# Antibody replacements against a bacterial PqqD family protein

The target was a bacterial PqqD family protein: MLTIDTRLCLSEDVVFQSLGDGQETVLVSLKTGYLYSCNDTTRTFLEAVDGKKTLAEIGRELLAVFKVSEDRVIADLRSLADRMLAEGLVSVANGKSA

The starting antibody Fv, numbered sequentially along each chain, was: VH: QVQLVQSGAEVKKPGSSVKVSCKASGGTFKILTLSWVRQAPGQGLEWMGWIVPVGGKTNYAQKFQGRVIITADESSNTAYMELNSLKSEDTAVYYCAKPIILPSSYSFGLDLVNPLIWGQGTMVTVSS VL: DIVLTQTPLSLPVSLGDQASISCRSSQSLVHSNGDTFLHWYLQKPGQSPKLLIYKVSNRFSGVPDRFSGSGSGTDFTLKISRVEAEDLGVYFCSQTTQSPRYTFGAGTKLELK

This is the structural model for those sequences.
Amino acid sequence: MLTIDTRLCLSEDVVFQSLGDGQETVLVSLKTGYLYSCNDTTRTFLEAVDGKKTLAEIGRELLAVFKVSEDRVIADLRSLADRMLAEGLVSVANGKSA
Amino acid sequence: QVQLVQSGAEVKKPGSSVKVSCKASGGTFKILTLSWVRQAPGQGLEWMGWIVPVGGKTNYAQKFQGRVIITADESSNTAYMELNSLKSEDTAVYYCAKPIILPSSYSFGLDLVNPLIWGQGTMVTVSS
Amino acid sequence: DIVLTQTPLSLPVSLGDQASISCRSSQSLVHSNGDTFLHWYLQKPGQSPKLLIYKVSNRFSGVPDRFSGSGSGTDFTLKISRVEAEDLGVYFCSQTTQSPRYTFGAGTKLELK
Repeated sequence: MLTIDTRLCLSEDVVFQSLGDGQETVLVSLKTGYLYSCNDTTRTFLEAVDGKKTLAEIGRELLAVFKVSEDRVIADLRSLADRMLAEGLVSVANGKSA
Repeated sequence: QVQLVQSGAEVKKPGSSVKVSCKASGGTFKILTLSWVRQAPGQGLEWMGWIVPVGGKTNYAQKFQGRVIITADESSNTAYMELNSLKSEDTAVYYCAKPIILPSSYSFGLDLVNPLIWGQGTMVTVSS
Repeated sequence: DIVLTQTPLSLPVSLGDQASISCRSSQSLVHSNGDTFLHWYLQKPGQSPKLLIYKVSNRFSGVPDRFSGSGSGTDFTLKISRVEAEDLGVYFCSQTTQSPRYTFGAGTKLELK
């Protein structure tokens, strides 16, 4: 399980695009050809990932935009990050993997 | 949602090539995986390959390796399938297809999407 | 490559009958993420295939509840509880477990006796 101090990069093989307001975001891995459907909270996470911000910092950005509890955002964000790491969609920046 | 509209029917001679187009409308084109599938008369479906337009990355079925070329033009939202060295066995309806985007019910949803929607098909007849 | 074997290839029915179509895979269709990427399509005469069931048992939007999918691992079944005239056509199973490299069963033609 990644810590909240972890910084992530998107894989260089990942591309994503929003389909519009209130609609899904699509993400494709150029490595595998797998296509993923993402909602607005995941899209906002993807846009915030830059190799520099920690998960905690990204979580605070999400709280400023979405009406959710802080405890829920942190838990869900760590769960999403773990799933993306397992799928090869992100990597840990400037440190050891969790 | 996204509609896939293909070019019209073609009649070809053995040894020639065919290039079928597939135009996407009503959605994203460059960030998807677009497949080509054919169906010979009275036969089943046969996957030929896919392209991810934004990177031009392709993957071809081994049966078609060396004869099929799949390309995409992002400016026109159009994919192409070219099949070379045509034989009578290549007589088929050729379909383009893309994954269906399904809504997520999760906070922080990330769902792998694989089922297809299909273009209307393009009949290619190879006869002497 | 993964091979999908459908049985029967032809299924004659009367309207109102229950119909059952089998799809067997040469390998497990369970992806490393835990999902099973087995899908069912219906192709009516002169039409392109249309999605019925995705990931084994999920009905696509607008598909009547008389259609149901079940199965796990390598063995899958599509059932129609009461066949209607609009259900006639060819049913295909399909998989995409390893990458978006689609394979298809040979099809099952649902037709009137």

Every structure here was modelled, and every binding outcome was predicted from those models rather than measured.

## Round 1: heavy-chain P103F/S107P

Heavy-chain P103F/S107P, both in CDR-H3, gave a far better predicted binder. Where P103 had grazed target E24, the larger F103 rested against it. P107, like the serine before it, only brushed target N39, T41 and D76. Added contact and a proline-stiffened loop may both have helped, and the pair became the reference.

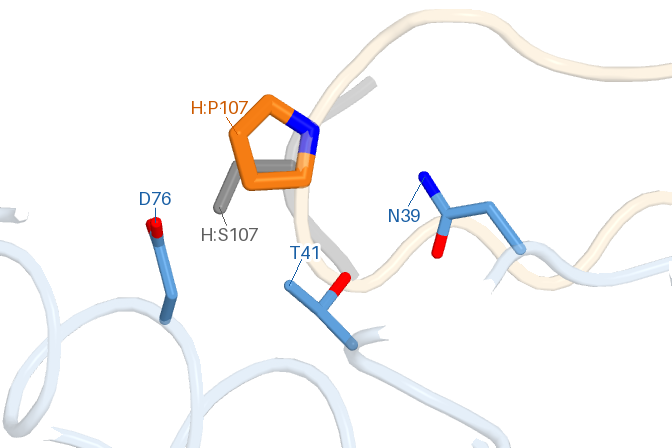
Heavy-chain S107P beside target N39, T41 and D76, with the old side chain gray, the new one orange and target residues blue. The close-ups each come from a single predicted structure, whose polar contacts are dashed; only those that persist from model to model count as bonds in the text.

## Round 2: heavy-chain V113E and light-chain S99D

Predicted affinity rose with heavy-chain V113E and light-chain S99D. In CDR-H3, E113 kept valine's backbone pairing with target L35 and added a hydrogen bond to target S37, a hydroxyl partner that valine's side chain could not use. In CDR-L3, D99 gave up serine's contacts with target T32 and Y34, but light-chain R101 took up both residues. Both replacements were carried forward.

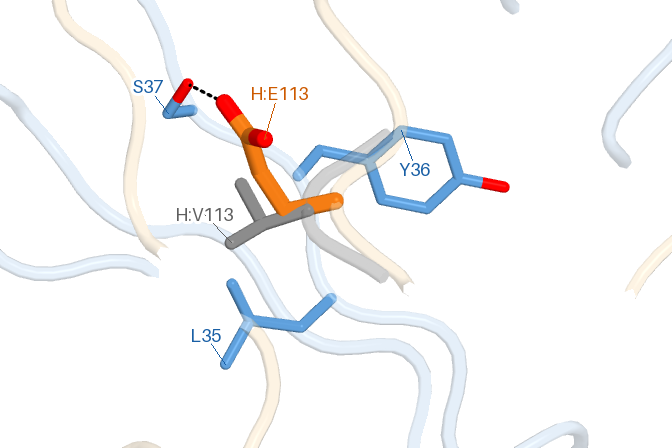
Heavy-chain V113E with target L35, Y36 and S37.

## Round 3: heavy-chain F103W and light-chain H31Y

Heavy-chain F103W with light-chain H31Y left predicted affinity about level. W103 spread beyond target E24 to Q23, C38 and N39. In CDR-L1, Y31 met target Y34 and hydrogen-bonded to E87, which histidine had only skimmed. Light-chain R101, however, lost the contacts it had just gained, perhaps offsetting these additions. The reference stayed.

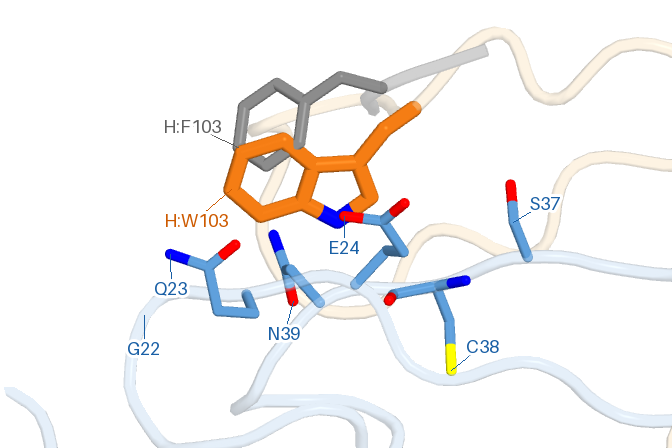
Heavy-chain F103W among target G22, Q23, E24, S37, C38 and N39.

## Round 4: heavy-chain F108W/D111S

Heavy-chain F108W/D111S made a poorer predicted binder and was dropped. W108 sat against the same helical target residues as phenylalanine, T41, L62, D76 and L77, but lost the backbone hydrogen bond to target R83. S111 preserved aspartate's backbone pairing with target S37. Either the extra bulk or the missing charge could have been costly.

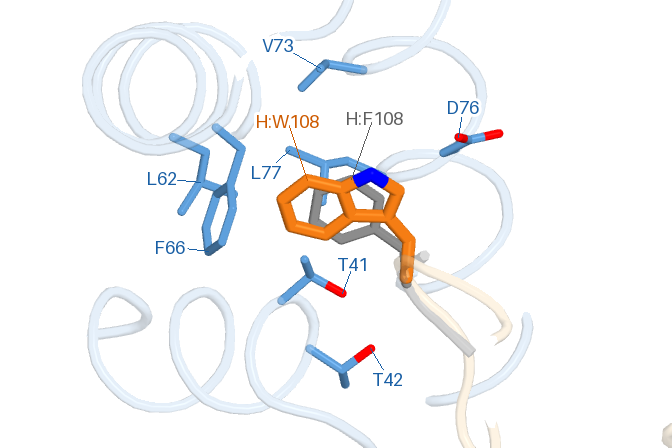
Heavy-chain F108W amid target T41, T42, L62, F66, V73, D76 and L77.

## Round 5: heavy-chain T33Y/D111R

With heavy-chain T33Y/D111R, predicted affinity fell sharply. In CDR-H1, Y33 still touched target G33 but lacked threonine's hydrogen bond to its backbone. R111 kept the pairing with target S37 while reversing the charge, possibly unwelcome near target R83. Neither was kept.

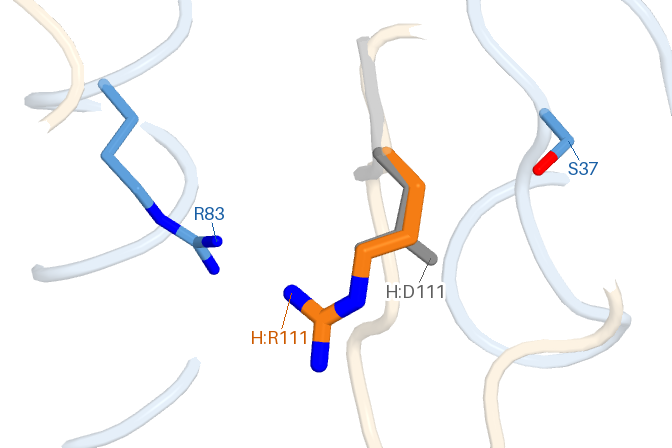
Heavy-chain D111R with target S37 and R83.

## Round 6: heavy-chain L110S/D111E

Predicted affinity was much lower for heavy-chain L110S/D111E. Position 110 traded leucine's contact with target Y36 for hydrogen bonds to target N39 and D40, and E111 lost the pairing with target S37. The new polar bonds apparently could not make up for a hydrophobic contact and a backbone anchor, and the reference stood.

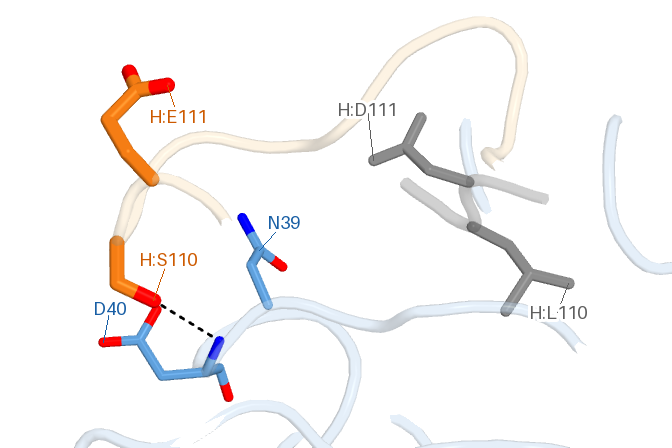
Heavy-chain L110S/D111E near target N39 and D40, with the old binder laid onto the new pose.

## Round 7: heavy-chain F108M/L112G

Heavy-chain F108M/L112G produced a better predicted binder. M108 retained phenylalanine's packing partners and also reached target T42 and F45, while its backbone bonded to target D76 instead of T41 and R83. G112 surrendered leucine's packing against target Y34 and Y36. Flexible methionine may have fitted between the helices better, or glycine may have let the loop settle. Together they became the reference.

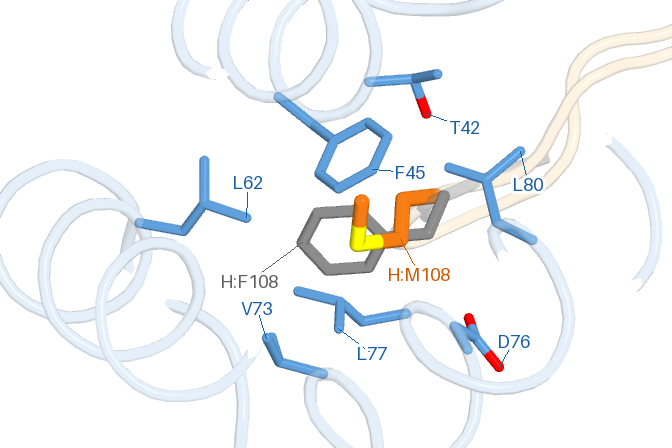
Heavy-chain F108M amid target T42, F45, L62, V73, D76, L77 and L80.

## Round 8: heavy-chain I31F/D111L

Heavy-chain I31F/D111L was a far poorer predicted binder and was set aside. In CDR-H1, I31 had covered target strand residues V15, F16, Q17, V26 and V28, whereas F31 missed F16 and V26. L111 kept the backbone pairing with target S37 but removed the charge. A flat ring may have matched these strands less well than branched isoleucine.

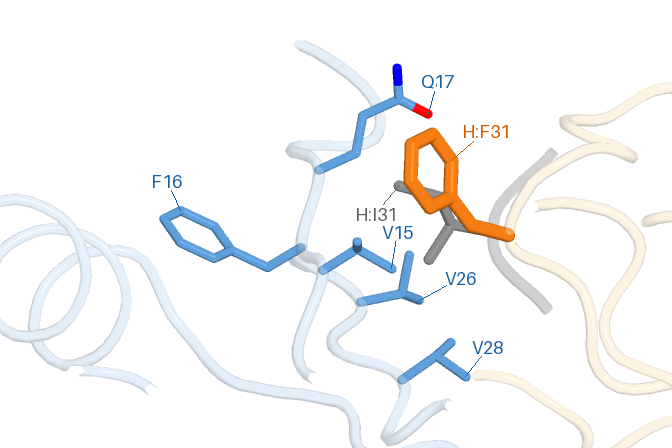
Heavy-chain I31F against target V15, F16, Q17, V26 and V28.

## Round 9: heavy-chain I31F/G55R

Predicted affinity fell with heavy-chain I31F/G55R. F31 again covered less of the strands, this time missing target V26 and V28. In CDR-H2, R55 reached target L30, where glycine had made no lasting contact. The repeated loss of coverage cast suspicion on phenylalanine, although it was never tested alone. The reference held.

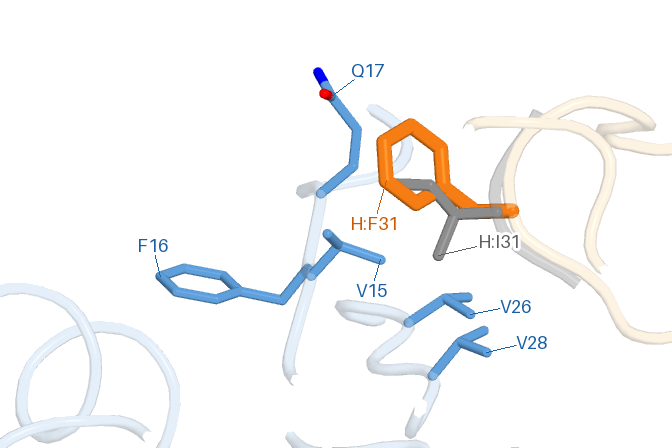
Heavy-chain I31F beside target V15, F16, Q17, V26 and V28.

## Round 10: heavy-chain I101L/D111P

Heavy-chain I101L/D111P lowered predicted affinity greatly and was discarded. In CDR-H3, L101 exchanged isoleucine's contacts with target E24 and S37 for V26 and L35. P111 leaned against target Y34 and Y36 but lost the pairing with S37. Proline has no backbone amide hydrogen and restricts the chain, so it plausibly disrupted binding along this strand.

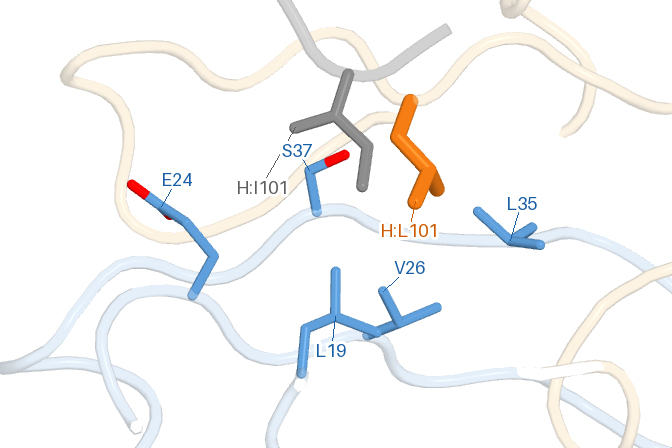
Heavy-chain I101L with target L19, E24, V26, L35 and S37.

## Round 11: heavy-chain W50L/F103Y

Predicted affinity was lower with heavy-chain W50L/F103Y. In CDR-H2, W50 had lain across target T32 and G33, but the smaller leucine scarcely reached G33. Y103 lost phenylalanine's backbone hydrogen bond to target S37. New bonds from heavy-chain K57 and N59 to the target backbone seemingly did not compensate, and the reference remained.

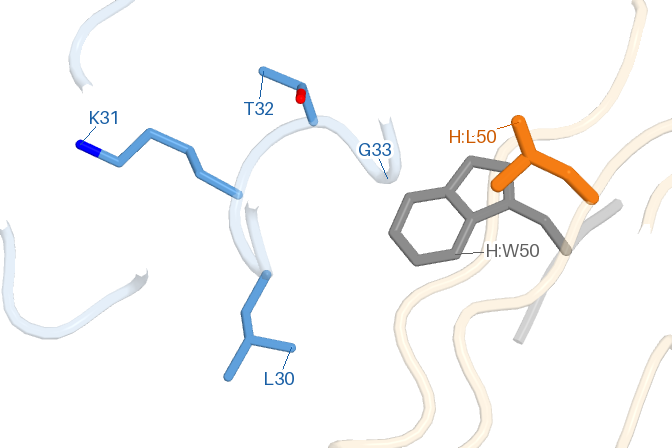
Heavy-chain W50L beside target L30, K31, T32 and G33.

## Round 12: heavy-chain I31R/W50T

Heavy-chain I31R/W50T gave a much poorer predicted binder and was not retained. The complex could not be modelled reliably, so the new contacts were unknown. Putting a charge on I31's largely hydrophobic target patch while removing the ring over target T32 and G33 may have undermined both sites.

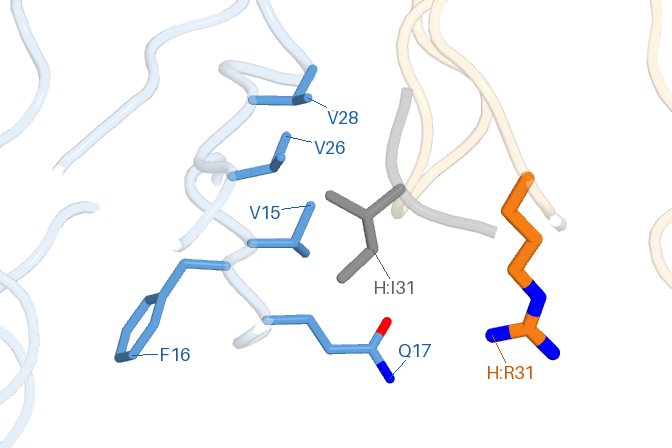
Heavy-chain I31R, laid onto the earlier design's pose, with target V15, F16, Q17, V26 and V28.

## Round 13: heavy-chain K57S/P107N

Predicted affinity fell steeply with heavy-chain K57S/P107N. In CDR-H2, S57 replaced lysine's packing against target L30 with a hydrogen bond to its backbone. N107 kept the backbone bond to target N39 but lost the contacts proline had by then made with target V68, R72 and D76. Less packing and a looser loop were plausible causes. The reference was unchanged.

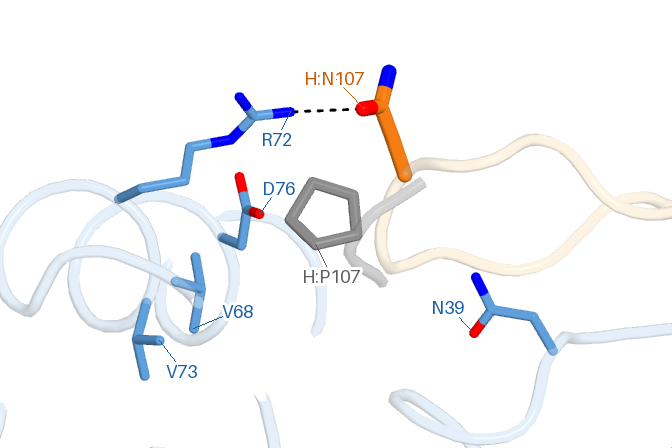
Heavy-chain P107N with target N39, V68, R72, V73 and D76.

## Round 14: heavy-chain K57R/L110K

Heavy-chain K57R/L110K yielded a far poorer predicted binder, which was dropped. R57 stayed against target L30 and added a bond to the target K31 backbone. K110 formed a salt bridge with target E87 and remained by Y36, but abandoned leucine's contacts with target C38, L80, M84 and R83. The pose shifted, suggesting that this hydrophobic site accommodated a charge poorly.

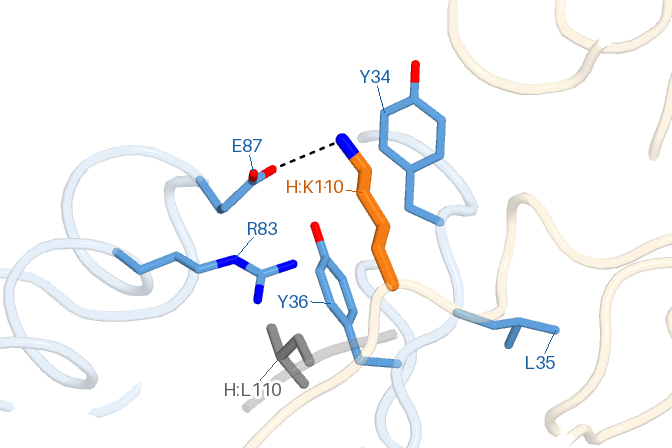
Heavy-chain L110K with target Y34, L35, Y36, R83 and E87, the old binder laid onto the new pose.

## Round 15: heavy-chain V52M/F103G

For heavy-chain V52M/F103G, predicted affinity was far lower. In CDR-H2, M52 kept valine's contact with target L30 but exchanged target V28 for G33. G103 lost the backbone bond to target S37, and neighboring heavy-chain I101 and S104 also lost contacts. Glycine may have slackened this stretch of loop, and neither replacement was kept.

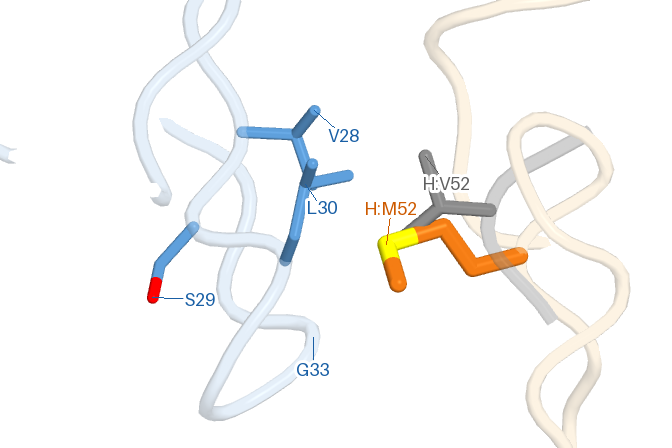
Heavy-chain V52M with target V28, S29, L30 and G33.

## What the predictions favored

The best design came from round 7. It carried heavy-chain P103F/S107P/F108M/L112G/V113E and light-chain S99D, and was a far better predicted binder than the start, with a confidently modelled interface.

Its sequence was: VH: QVQLVQSGAEVKKPGSSVKVSCKASGGTFKILTLSWVRQAPGQGLEWMGWIVPVGGKTNYAQKFQGRVIITADESSNTAYMELNSLKSEDTAVYYCAKPIILFSSYPMGLDGENPLIWGQGTMVTVSS VL: DIVLTQTPLSLPVSLGDQASISCRSSQSLVHSNGDTFLHWYLQKPGQSPKLLIYKVSNRFSGVPDRFSGSGSGTDFTLKISRVEAEDLGVYFCSQTTQDPRYTFGAGTKLELK

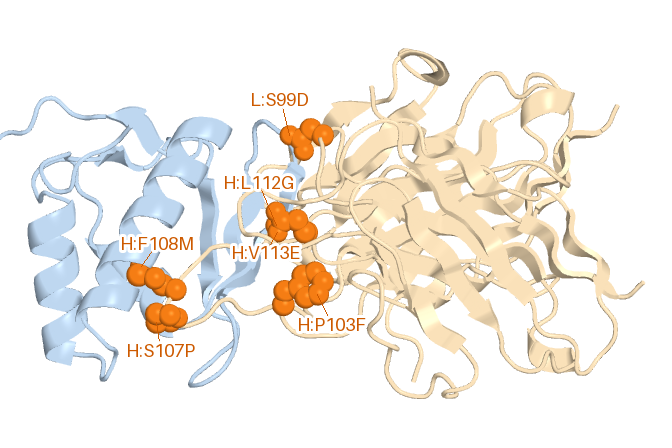
The whole final complex, target pale blue and binder pale orange, with side chains that differ from the start as orange spheres.

Because replacements came in pairs, the preferences at single positions remained inferences. The predictions favored a CDR-H3 that set flexible, hydrophobic heavy-chain M108 among the target's helices, L110 against target Y36, L80 and M84, and rigid P107 beside target V68, R72 and D76. An aromatic residue suited heavy-chain 103, where phenylalanine was retained and tryptophan appeared tolerable.

Along the target's strand, they favored heavy-chain D111, its backbone paired with target S37. Every variant replacing it fared worse, even with that pairing intact, so the contacts did not fully explain the preference. In the final model, heavy-chain E113 formed a salt bridge with target R83, while light-chain D99 and R101 met target Y34, with R101 also bridging to target E87.

On the other heavy-chain loops, they favored branched I31 and V52 against the target's hydrophobic strand residues, and small, hydrogen-bonding T33 and broad W50 at target G33. They disfavored designs with an aromatic or charged residue at heavy-chain 31, a smaller one at 50, a polar one at 110, glycine at 103 or proline at 111. New hydrogen bonds or a salt bridge generally did not rescue predicted affinity when hydrophobic packing was lost.